A methionine, flexible and greasy, begins the target chain and is the most distinctive residue of this site, which also includes leucine-rich helices and nearby loops. The target is an IrrE N-terminal-like domain-containing protein from Corynebacterium, possibly just one domain of it, and the binder is a nanobody.

Target: MDLDKLADLIGVRVVETKDLHPSHAGMYIHRRRLILLRAGLDDWNRRSVFAHELAHAYYHDEKHGDPRIENRANRWAAQLLITEDDYRSAELIHGSHPGAIAHELGVNIDVVHTWCDIRIHAGASIPIKYQRES

Starting nanobody: EVQLVESGGGLVQPGGSLRLSCAASGRTSSIFATGWFRQAPGKGRELVASILRPGGSTYYPDSVEGRFTISRDNAKRMVYLQMNSLRAEDTAVYYCAALGWLSSTSSAMYWGQGTQVTVSS

Structure prediction before any mutation:
Amino acid sequence: MDLDKLADLIGVRVVETKDLHPSHAGMYIHRRRLILLRAGLDDWNRRSVFAHELAHAYYHDEKHGDPRIENRANRWAAQLLITEDDYRSAELIHGSHPGAIAHELGVNIDVVHTWCDIRIHAGASIPIKYQRES
Amino acid sequence: EVQLVESGGGLVQPGGSLRLSCAASGRTSSIFATGWFRQAPGKGRELVASILRPGGSTYYPDSVEGRFTISRDNAKRMVYLQMNSLRAEDTAVYYCAALGWLSSTSSAMYWGQGTQVTVSS
């Protein structure tokens, strides 16, 4: 997924900066519809952080530090970055090794873990169901 | 491999309403987001509404918020733009656009041909 095109489509601006709190690789400021990304991230970290902040933009998140909101953002980002077909292709090449799969897919290993966790629960229900669109 | 066809444009008086439709065909399961853009003569293309496939979240710029509503139908092959309280400055060609998957790291943007909306007395 081309994240810059997605940002444009949902009316979000993106700026790279050195002036983020050391504990944050990215931030979303809803009042300005602005994503801040830490300058100098490698391509995989940048891509993973950017998708996470796009989730906050998608949900119009204004609050910070809520674990439920952060988990929702992580799950949304994982489904944005990893398709089932690409995951299965990477798994055929590398086996069930999350680090090698993450390298193949160009994402952080935490994104792979989150995606796999969604798949385990999809056997019982789909975590992002259309019936929750309201 | 996604085709988009807009319809529902036309002439309407100020204060009036109009509903645009966007019919999608082809590989529509790959669509992640759909939006409406408009372009007035001599101006750049402007986003006026978008809707994301997961959860159905919507976005509107301040210029149209409260007046325009984007929605999807049950068939998931139609996206609508309901335009209320229309003003002369809403006159433009309106385009449906979709962002779809090609792979984990690539995507395509698809555009319709556009439909004219004219708000005039």
């Amino acid at each position: 997924m081309d994240l810059d095109k997605l940002a444009d489509l949902i009316g979000v601006r993106v700026v790279e900066t050195k002036d983020l709190h050391p504990s944050h690789a990215g931030m979303y400021i809803h009042r300005r519809r602005l994503i801040l990304l830490r300058a100098g991230l490698d391509d995989w970290n940048r891509r993973s952080v950017f998708a996470h902040e796009l989730a906050h933009a998608y949900y119009h998140d204004e609050k910070h530090g809520d674990p439920r909101i952060e988990n929702r953002a992580n799950r949304w980002a994982a489904q944005l970055l990893i398709t089932e077909d690409d995951y299965r292709s990477a798994e055929l090449i590398h086996g069930s090794h999350p680090g090698a799969i993450a390298h193949e897919l160009g994402v952080n290993i935490d994104v792979v873990h989150t995606w796999c966790d969604i798949r385990i629960h999809a056997g019982a229900s789909i975590p992002i169901k259309y019936q929750r669109e309201s | 491999e996604v085709q988009l066809v807009e319809s529902g444009g036309g002439l309407v008086q100020p204060g009036g309403s109009l509903r645009l439709s966007c019919a999608a065909s082809g590989r529509t399961s790959s669509i992640f987001a759909t939006g409406w853009f408009r372009q007035a003569p001599g101006k750049g293309r402007e986003l006026v509404a978008s809707i994301l496939r997961p959860g159905g979240s919507t976005y509107y710029p301040d210029s149209v918020e409260g007046r325009f509503t984007i929605s999807r139908d049950n068939a998931k092959r139609m996206v609508y733009l309901q335009m209320n309280s229309l003003r002369a400055e809403d006159t433009a060609v309106y385009y449906c656009a979709a962002l779809g998957w090609l792979s984990s790291t690539s995507s395509a943007m698809y555009w319709g041909q556009g439909t004219q909306v004219t708000v005039s007395s």

All structures and outcomes here are model predictions, with no experiments behind them. Numbering is sequential along each chain, and mutations are always in the nanobody. The starting design has no reliable pose, so it offers no contacts to describe.

The first design combines Thr34→Ile in CDR1 with Leu52→Tyr + Tyr59→Leu in CDR2. It is inferior to the start by the score, and its placement remains uncertain.

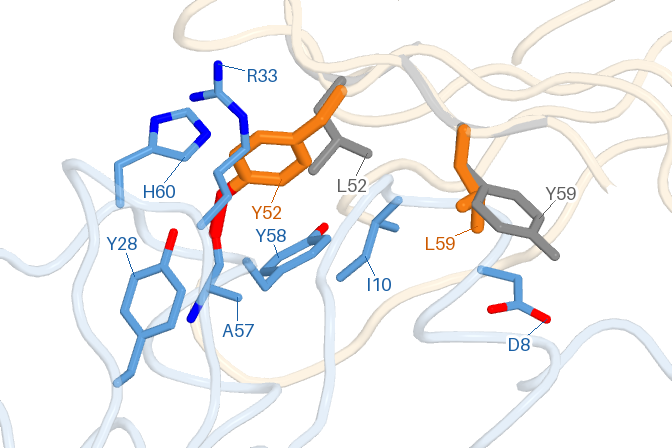
Leu52→Tyr + Tyr59→Leu near target Ile10, Arg33 and Tyr58, with old side chains gray, new ones orange and target residues blue. In every panel, a dashed line is a polar contact in that particular model; the discussion ignores those that don't recur across predictions.

Thr58→His + Ser107→Trp puts rings in place of small hydroxyl side chains in CDR2 and CDR3. Predicted binding is worse, again without a dependable pose.

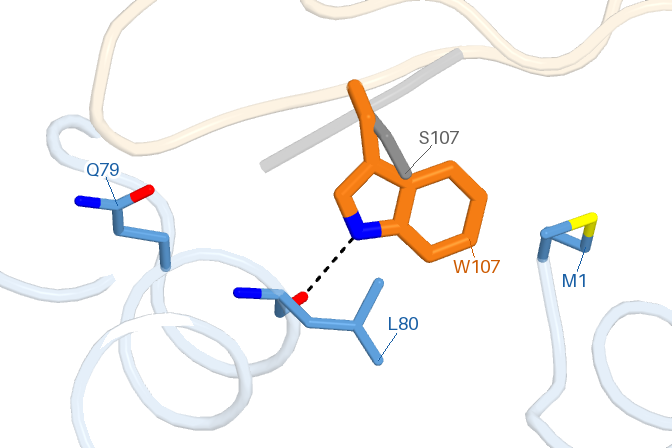
Ser107→Trp with target Met1, Gln79 and Leu80.

Phe32→Asn + Ser50→Asp + Trp101→Tyr makes each CDR more polar. The modelled interaction gets weaker, and no trustworthy contacts are available to explain why.

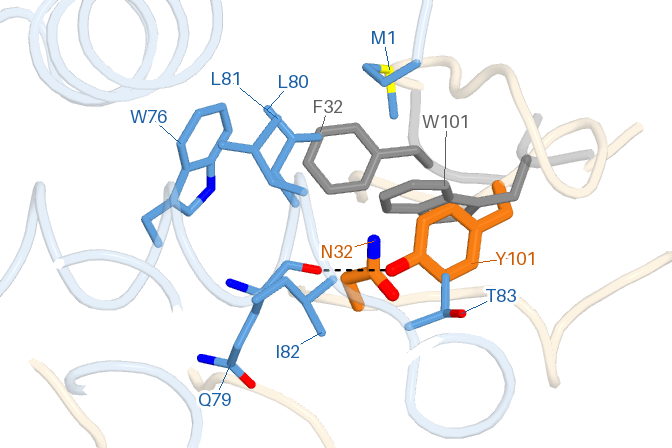
Trp101→Tyr + Phe32→Asn near target Met1, Trp76 and Leu80.

Leu52→Trp + Leu99→Gln trades one leucine for a bulky ring and another for an amide. This design scores below the start and does not settle on the target.

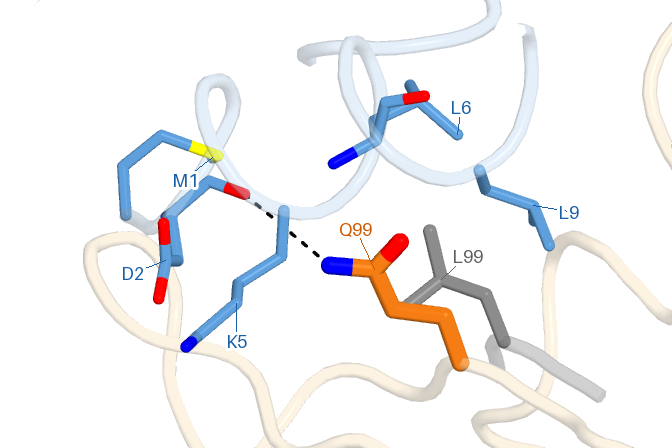
Leu99→Gln beside target Met1, Lys5, Leu6 and Leu9.

Phe32→Trp + Ala33→Tyr enlarges neighbouring CDR1 residues. The result is predicted to bind worse, with its position still unresolved.

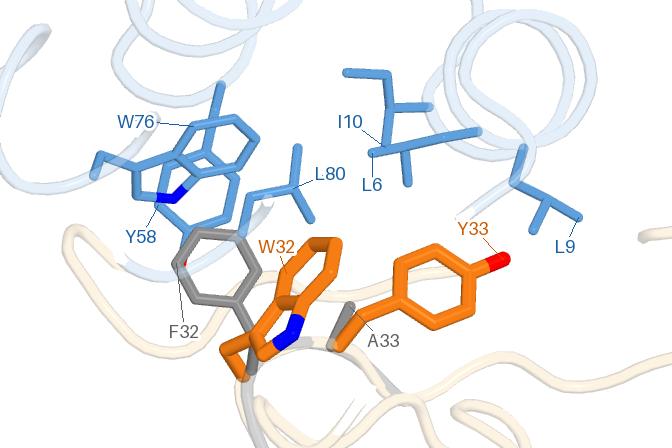
Phe32→Trp + Ala33→Tyr near target Leu6, Leu9 and Leu80.

Phe32→Tyr + Trp101→Arg adds a hydroxyl in CDR1 and a positive charge in CDR3. The modelled interaction gets stronger, making this the best design so far, and a credible pose appears. Tyr32 rests against target Met1 and Leu80. Arg101 lies against target Met1 and Thr83 and hydrogen bonds to the Leu80 backbone. Arginine plausibly suits this helix end, where backbone carbonyls can accept hydrogen bonds, but the credit belongs to the pair.

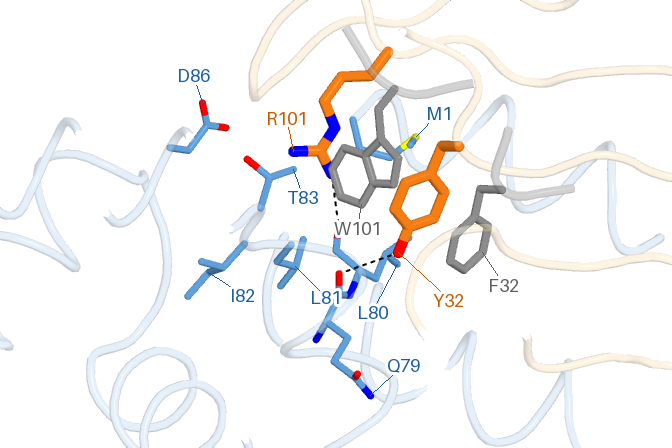
Trp101→Arg + Phe32→Tyr with target Met1, Leu80 and Thr83.

On that background comes Ala33→Ile + Ser107→Lys. Ala33 touches target Leu9, while Ser107 hydrogen bonds to the backbone of target Asp2. The design is inferior by the score and loses its reliable pose. Both replacements are larger, so crowding is a reasonable guess.

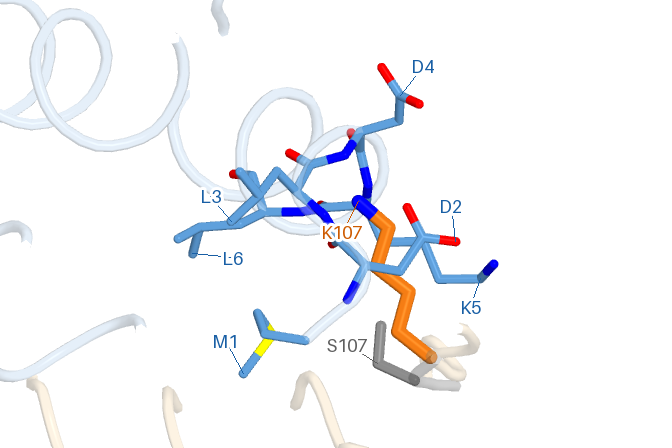
Ser107→Lys beside target Met1, Asp2 and Lys5.

In Ser57→Ala + Ala108→Glu, the old serine leans on target Tyr58 and the old alanine has no consistent partner. Predicted binding is much better, and both mutations are kept. Ala57 still meets target Tyr58, while Glu108 finds no lasting contact. Elsewhere, Arg101 now packs against target Leu80, and Ser104 gains hydrogen bonds to the backbone of target Leu81 and Thr83. CDR3 may be better seated, though the mutated residues' own contacts don't explain the gain.

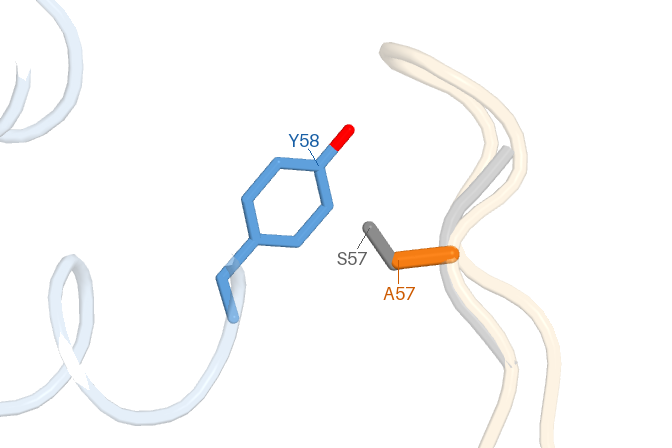
Ser57→Ala next to target Tyr58.

Next is Ala33→Trp + Ser104→Lys. Ala33 sits against target Leu9, and Ser104 hydrogen bonds with target Met1, Arg47, Leu81, Thr83 and Asp86, partly through its own backbone. The modelled interaction gets much weaker, leaving no convincing pose. Lysine could in principle pair with Asp86, but it probably cannot fit where serine does, and tryptophan may be too large as well.

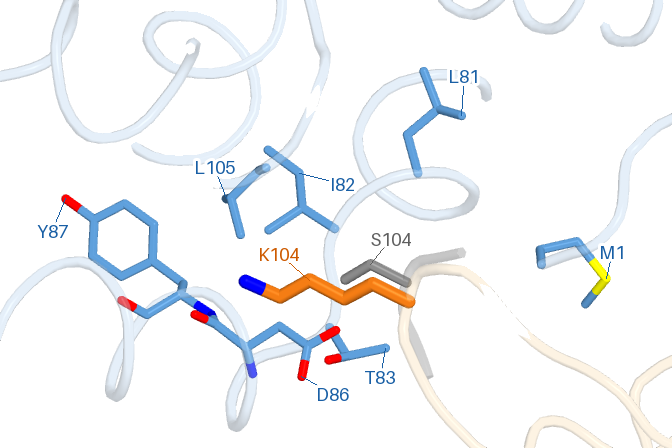
Ser104→Lys among target Met1, Leu81, Thr83 and Asp86.

Arg101→Tyr + Ser103→Gln replaces an arginine touching target Met1, Leu80 and Thr83, and a serine bonded backbone to backbone with Met1. By the score, this is far inferior. Tyr101 keeps most of the arginine's contacts, including the bond to the Leu80 backbone, but no longer packs against that residue. Gln103 loses the Met1 bond and only grazes target Asp86, while Ser104 loses its bond to the Thr83 backbone. The loop seems to have shifted.

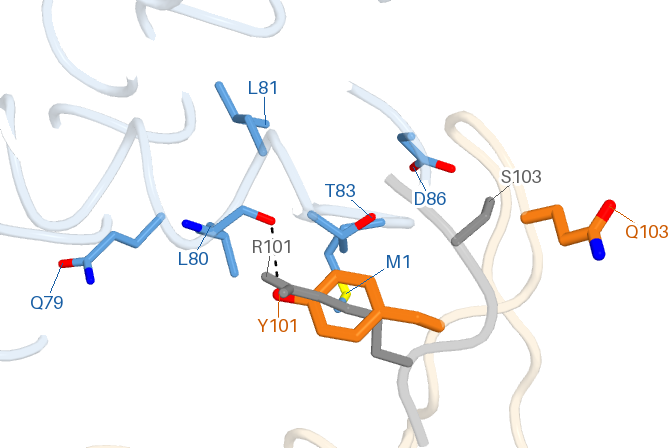
Arg101→Tyr + Ser103→Gln near target Met1, Leu80, Thr83 and Asp86.

Leu99→Met + Ser104→Asn + Ser107→Ile also changes CDR3. Leu99 nestles against target Met1, Lys5, Leu6 and Leu9, Ser104 holds its polar network, and Ser107 bonds to target Asp2 and Lys5. The variant is predicted to bind far worse and cannot be placed reliably. Isoleucine lacks serine's hydroxyl and asparagine needs more room, but any of these mutations could be responsible.

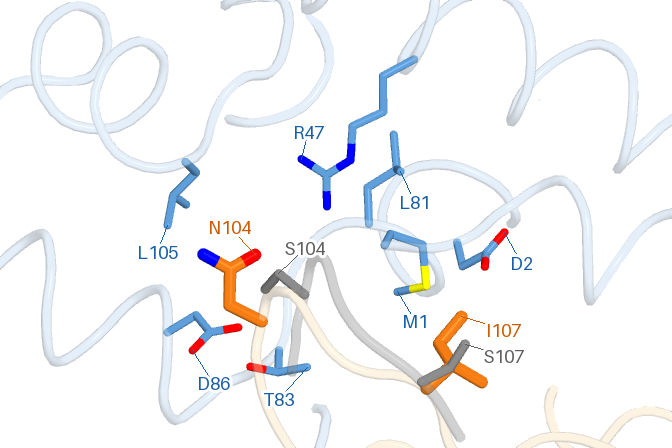
Ser104→Asn + Ser107→Ile with target Met1, Asp2, Thr83 and Asp86.

Ser50→Thr + Leu99→Ile is chemically conservative. Both old residues touch target Leu9, with Ser50 also bonding to its backbone. The modelled interaction weakens sharply, and the pose becomes uncertain. Both new side chains branch close to the backbone, which may be awkward against this helix.

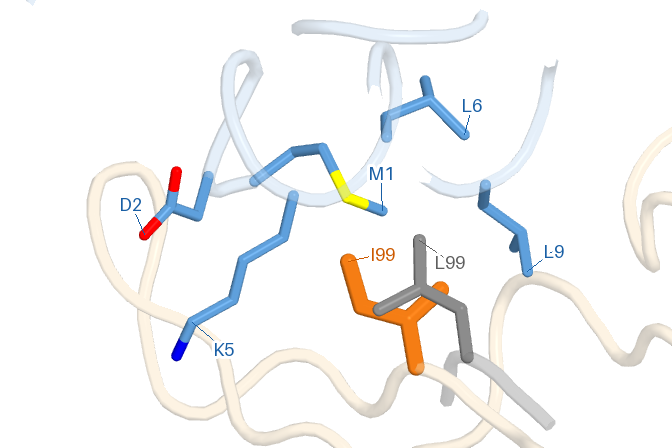
Leu99→Ile facing target Met1, Lys5, Leu6 and Leu9.

With Thr34→Met + Leu52→Ile, the threonine only brushes target Leu9, while the leucine packs against target Ile10 and Tyr58. Predicted binding is much worse. Met34 still only brushes Leu9, and Ile52 leaves Ile10 for target Leu6 and Trp76 while keeping Tyr58. CDR2 gains other contacts, but Tyr32 loses target Leu6 and Leu80, and Ala33 loses Leu9. The new contacts apparently do not make up for a displaced CDR1.

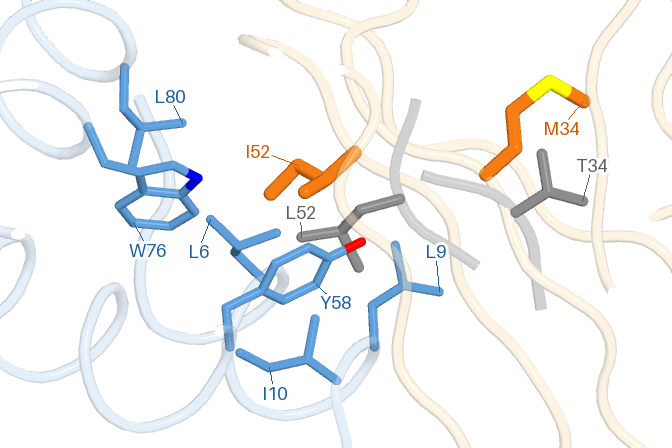
Leu52→Ile + Thr34→Met near target Leu6, Leu9, Tyr58 and Trp76.

Leu52→Ile + Arg53→Leu + Pro54→Arg starts from the same leucine contacts. Arg53 has no regular partner, and the Pro54 backbone bonds to target Tyr58. This design is superior by the score and becomes the best design so far. Ile52 retains target Ile10 and Tyr58, Leu53 makes no stable contact, and Arg54 keeps the backbone bond while adding a hydrogen bond to target Gln79. That longer reach may help. Isoleucine is evidently acceptable at 52 in this context, which casts suspicion on Met34 in the previous design.

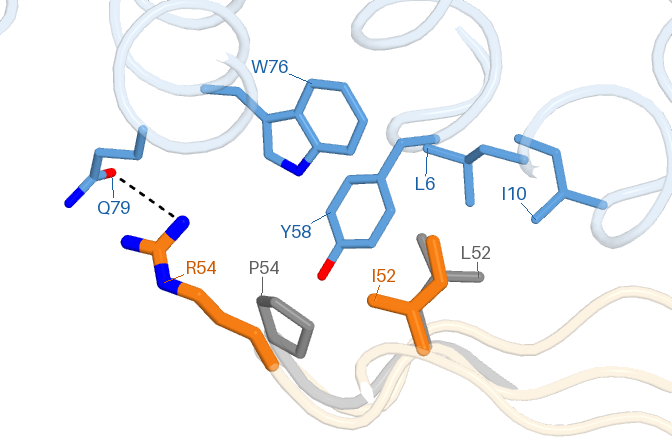
Leu52→Ile + Pro54→Arg with target Ile10, Tyr58 and Gln79.

In Tyr32→Ile + Gly35→Pro + Thr105→Ser, the tyrosine spans target Met1, Leu6 and Leu80. The glycine lightly touches target Leu9, and the threonine skims Met1 and nearby residues. The modelled interaction gets far weaker. Pro35 packs against Leu9 and Ser105 forms a backbone bond with Met1, but Ile32 reaches only Met1. Nanobody Leu47, Tyr59 and Leu99 also lose target Ile10, Arg33 and Met1, respectively. The lost ring or a proline-distorted strand could explain this loosening.

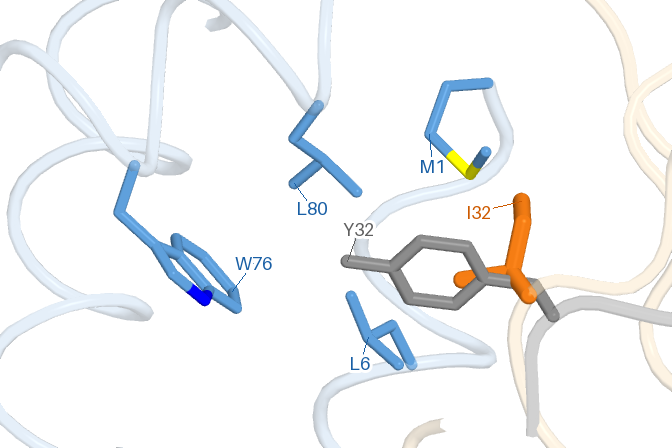
Tyr32→Ile near target Met1, Leu6 and Leu80.

The best design overall carries Phe32→Tyr + Leu52→Ile + Arg53→Leu + Pro54→Arg + Ser57→Ala + Trp101→Arg + Ala108→Glu. It is predicted to bind far better than the start, with moderate confidence in the interface.

Final nanobody: EVQLVESGGGLVQPGGSLRLSCAASGRTSSIYATGWFRQAPGKGRELVASIILRGGATYYPDSVEGRFTISRDNAKRMVYLQMNSLRAEDTAVYYCAALGRLSSTSSEMYWGQGTQVTVSS

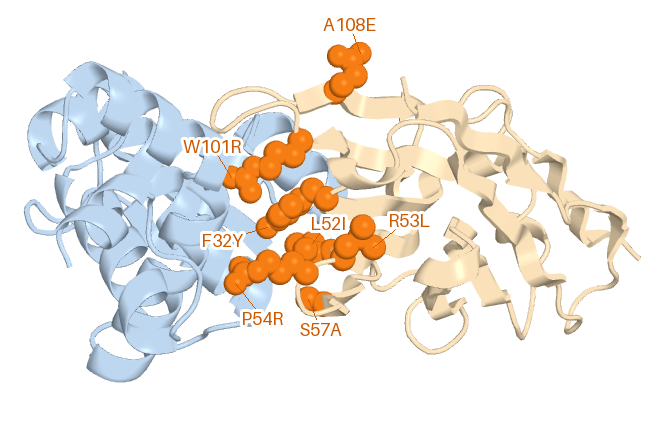
The final complex, with the target pale blue, the nanobody pale orange and side chains that differ from the start as orange spheres.

For this target, the predictions favor close hydrophobic packing over Met1, Leu6, Leu9, Ile10 and Leu80. The nanobody supplies it through Tyr32, a small Ala33, Leu99 and framework Phe37 and Leu47. In CDR2, aliphatic residues at 52 and 57 meet target Tyr58, and Tyr59 covers target Ile10 and Arg33.

Around that patch, the models prefer long arginines at nanobody positions 54 and 101, reaching target Gln79 and the Leu80 backbone. They favor small serines at 50, 103, 104 and 107, where hydrogen bonds run largely to target backbone. Enlarging those serines or Ala33, replacing Leu99, or removing the ring at 32 all look best avoided, although each was tried only alongside other mutations.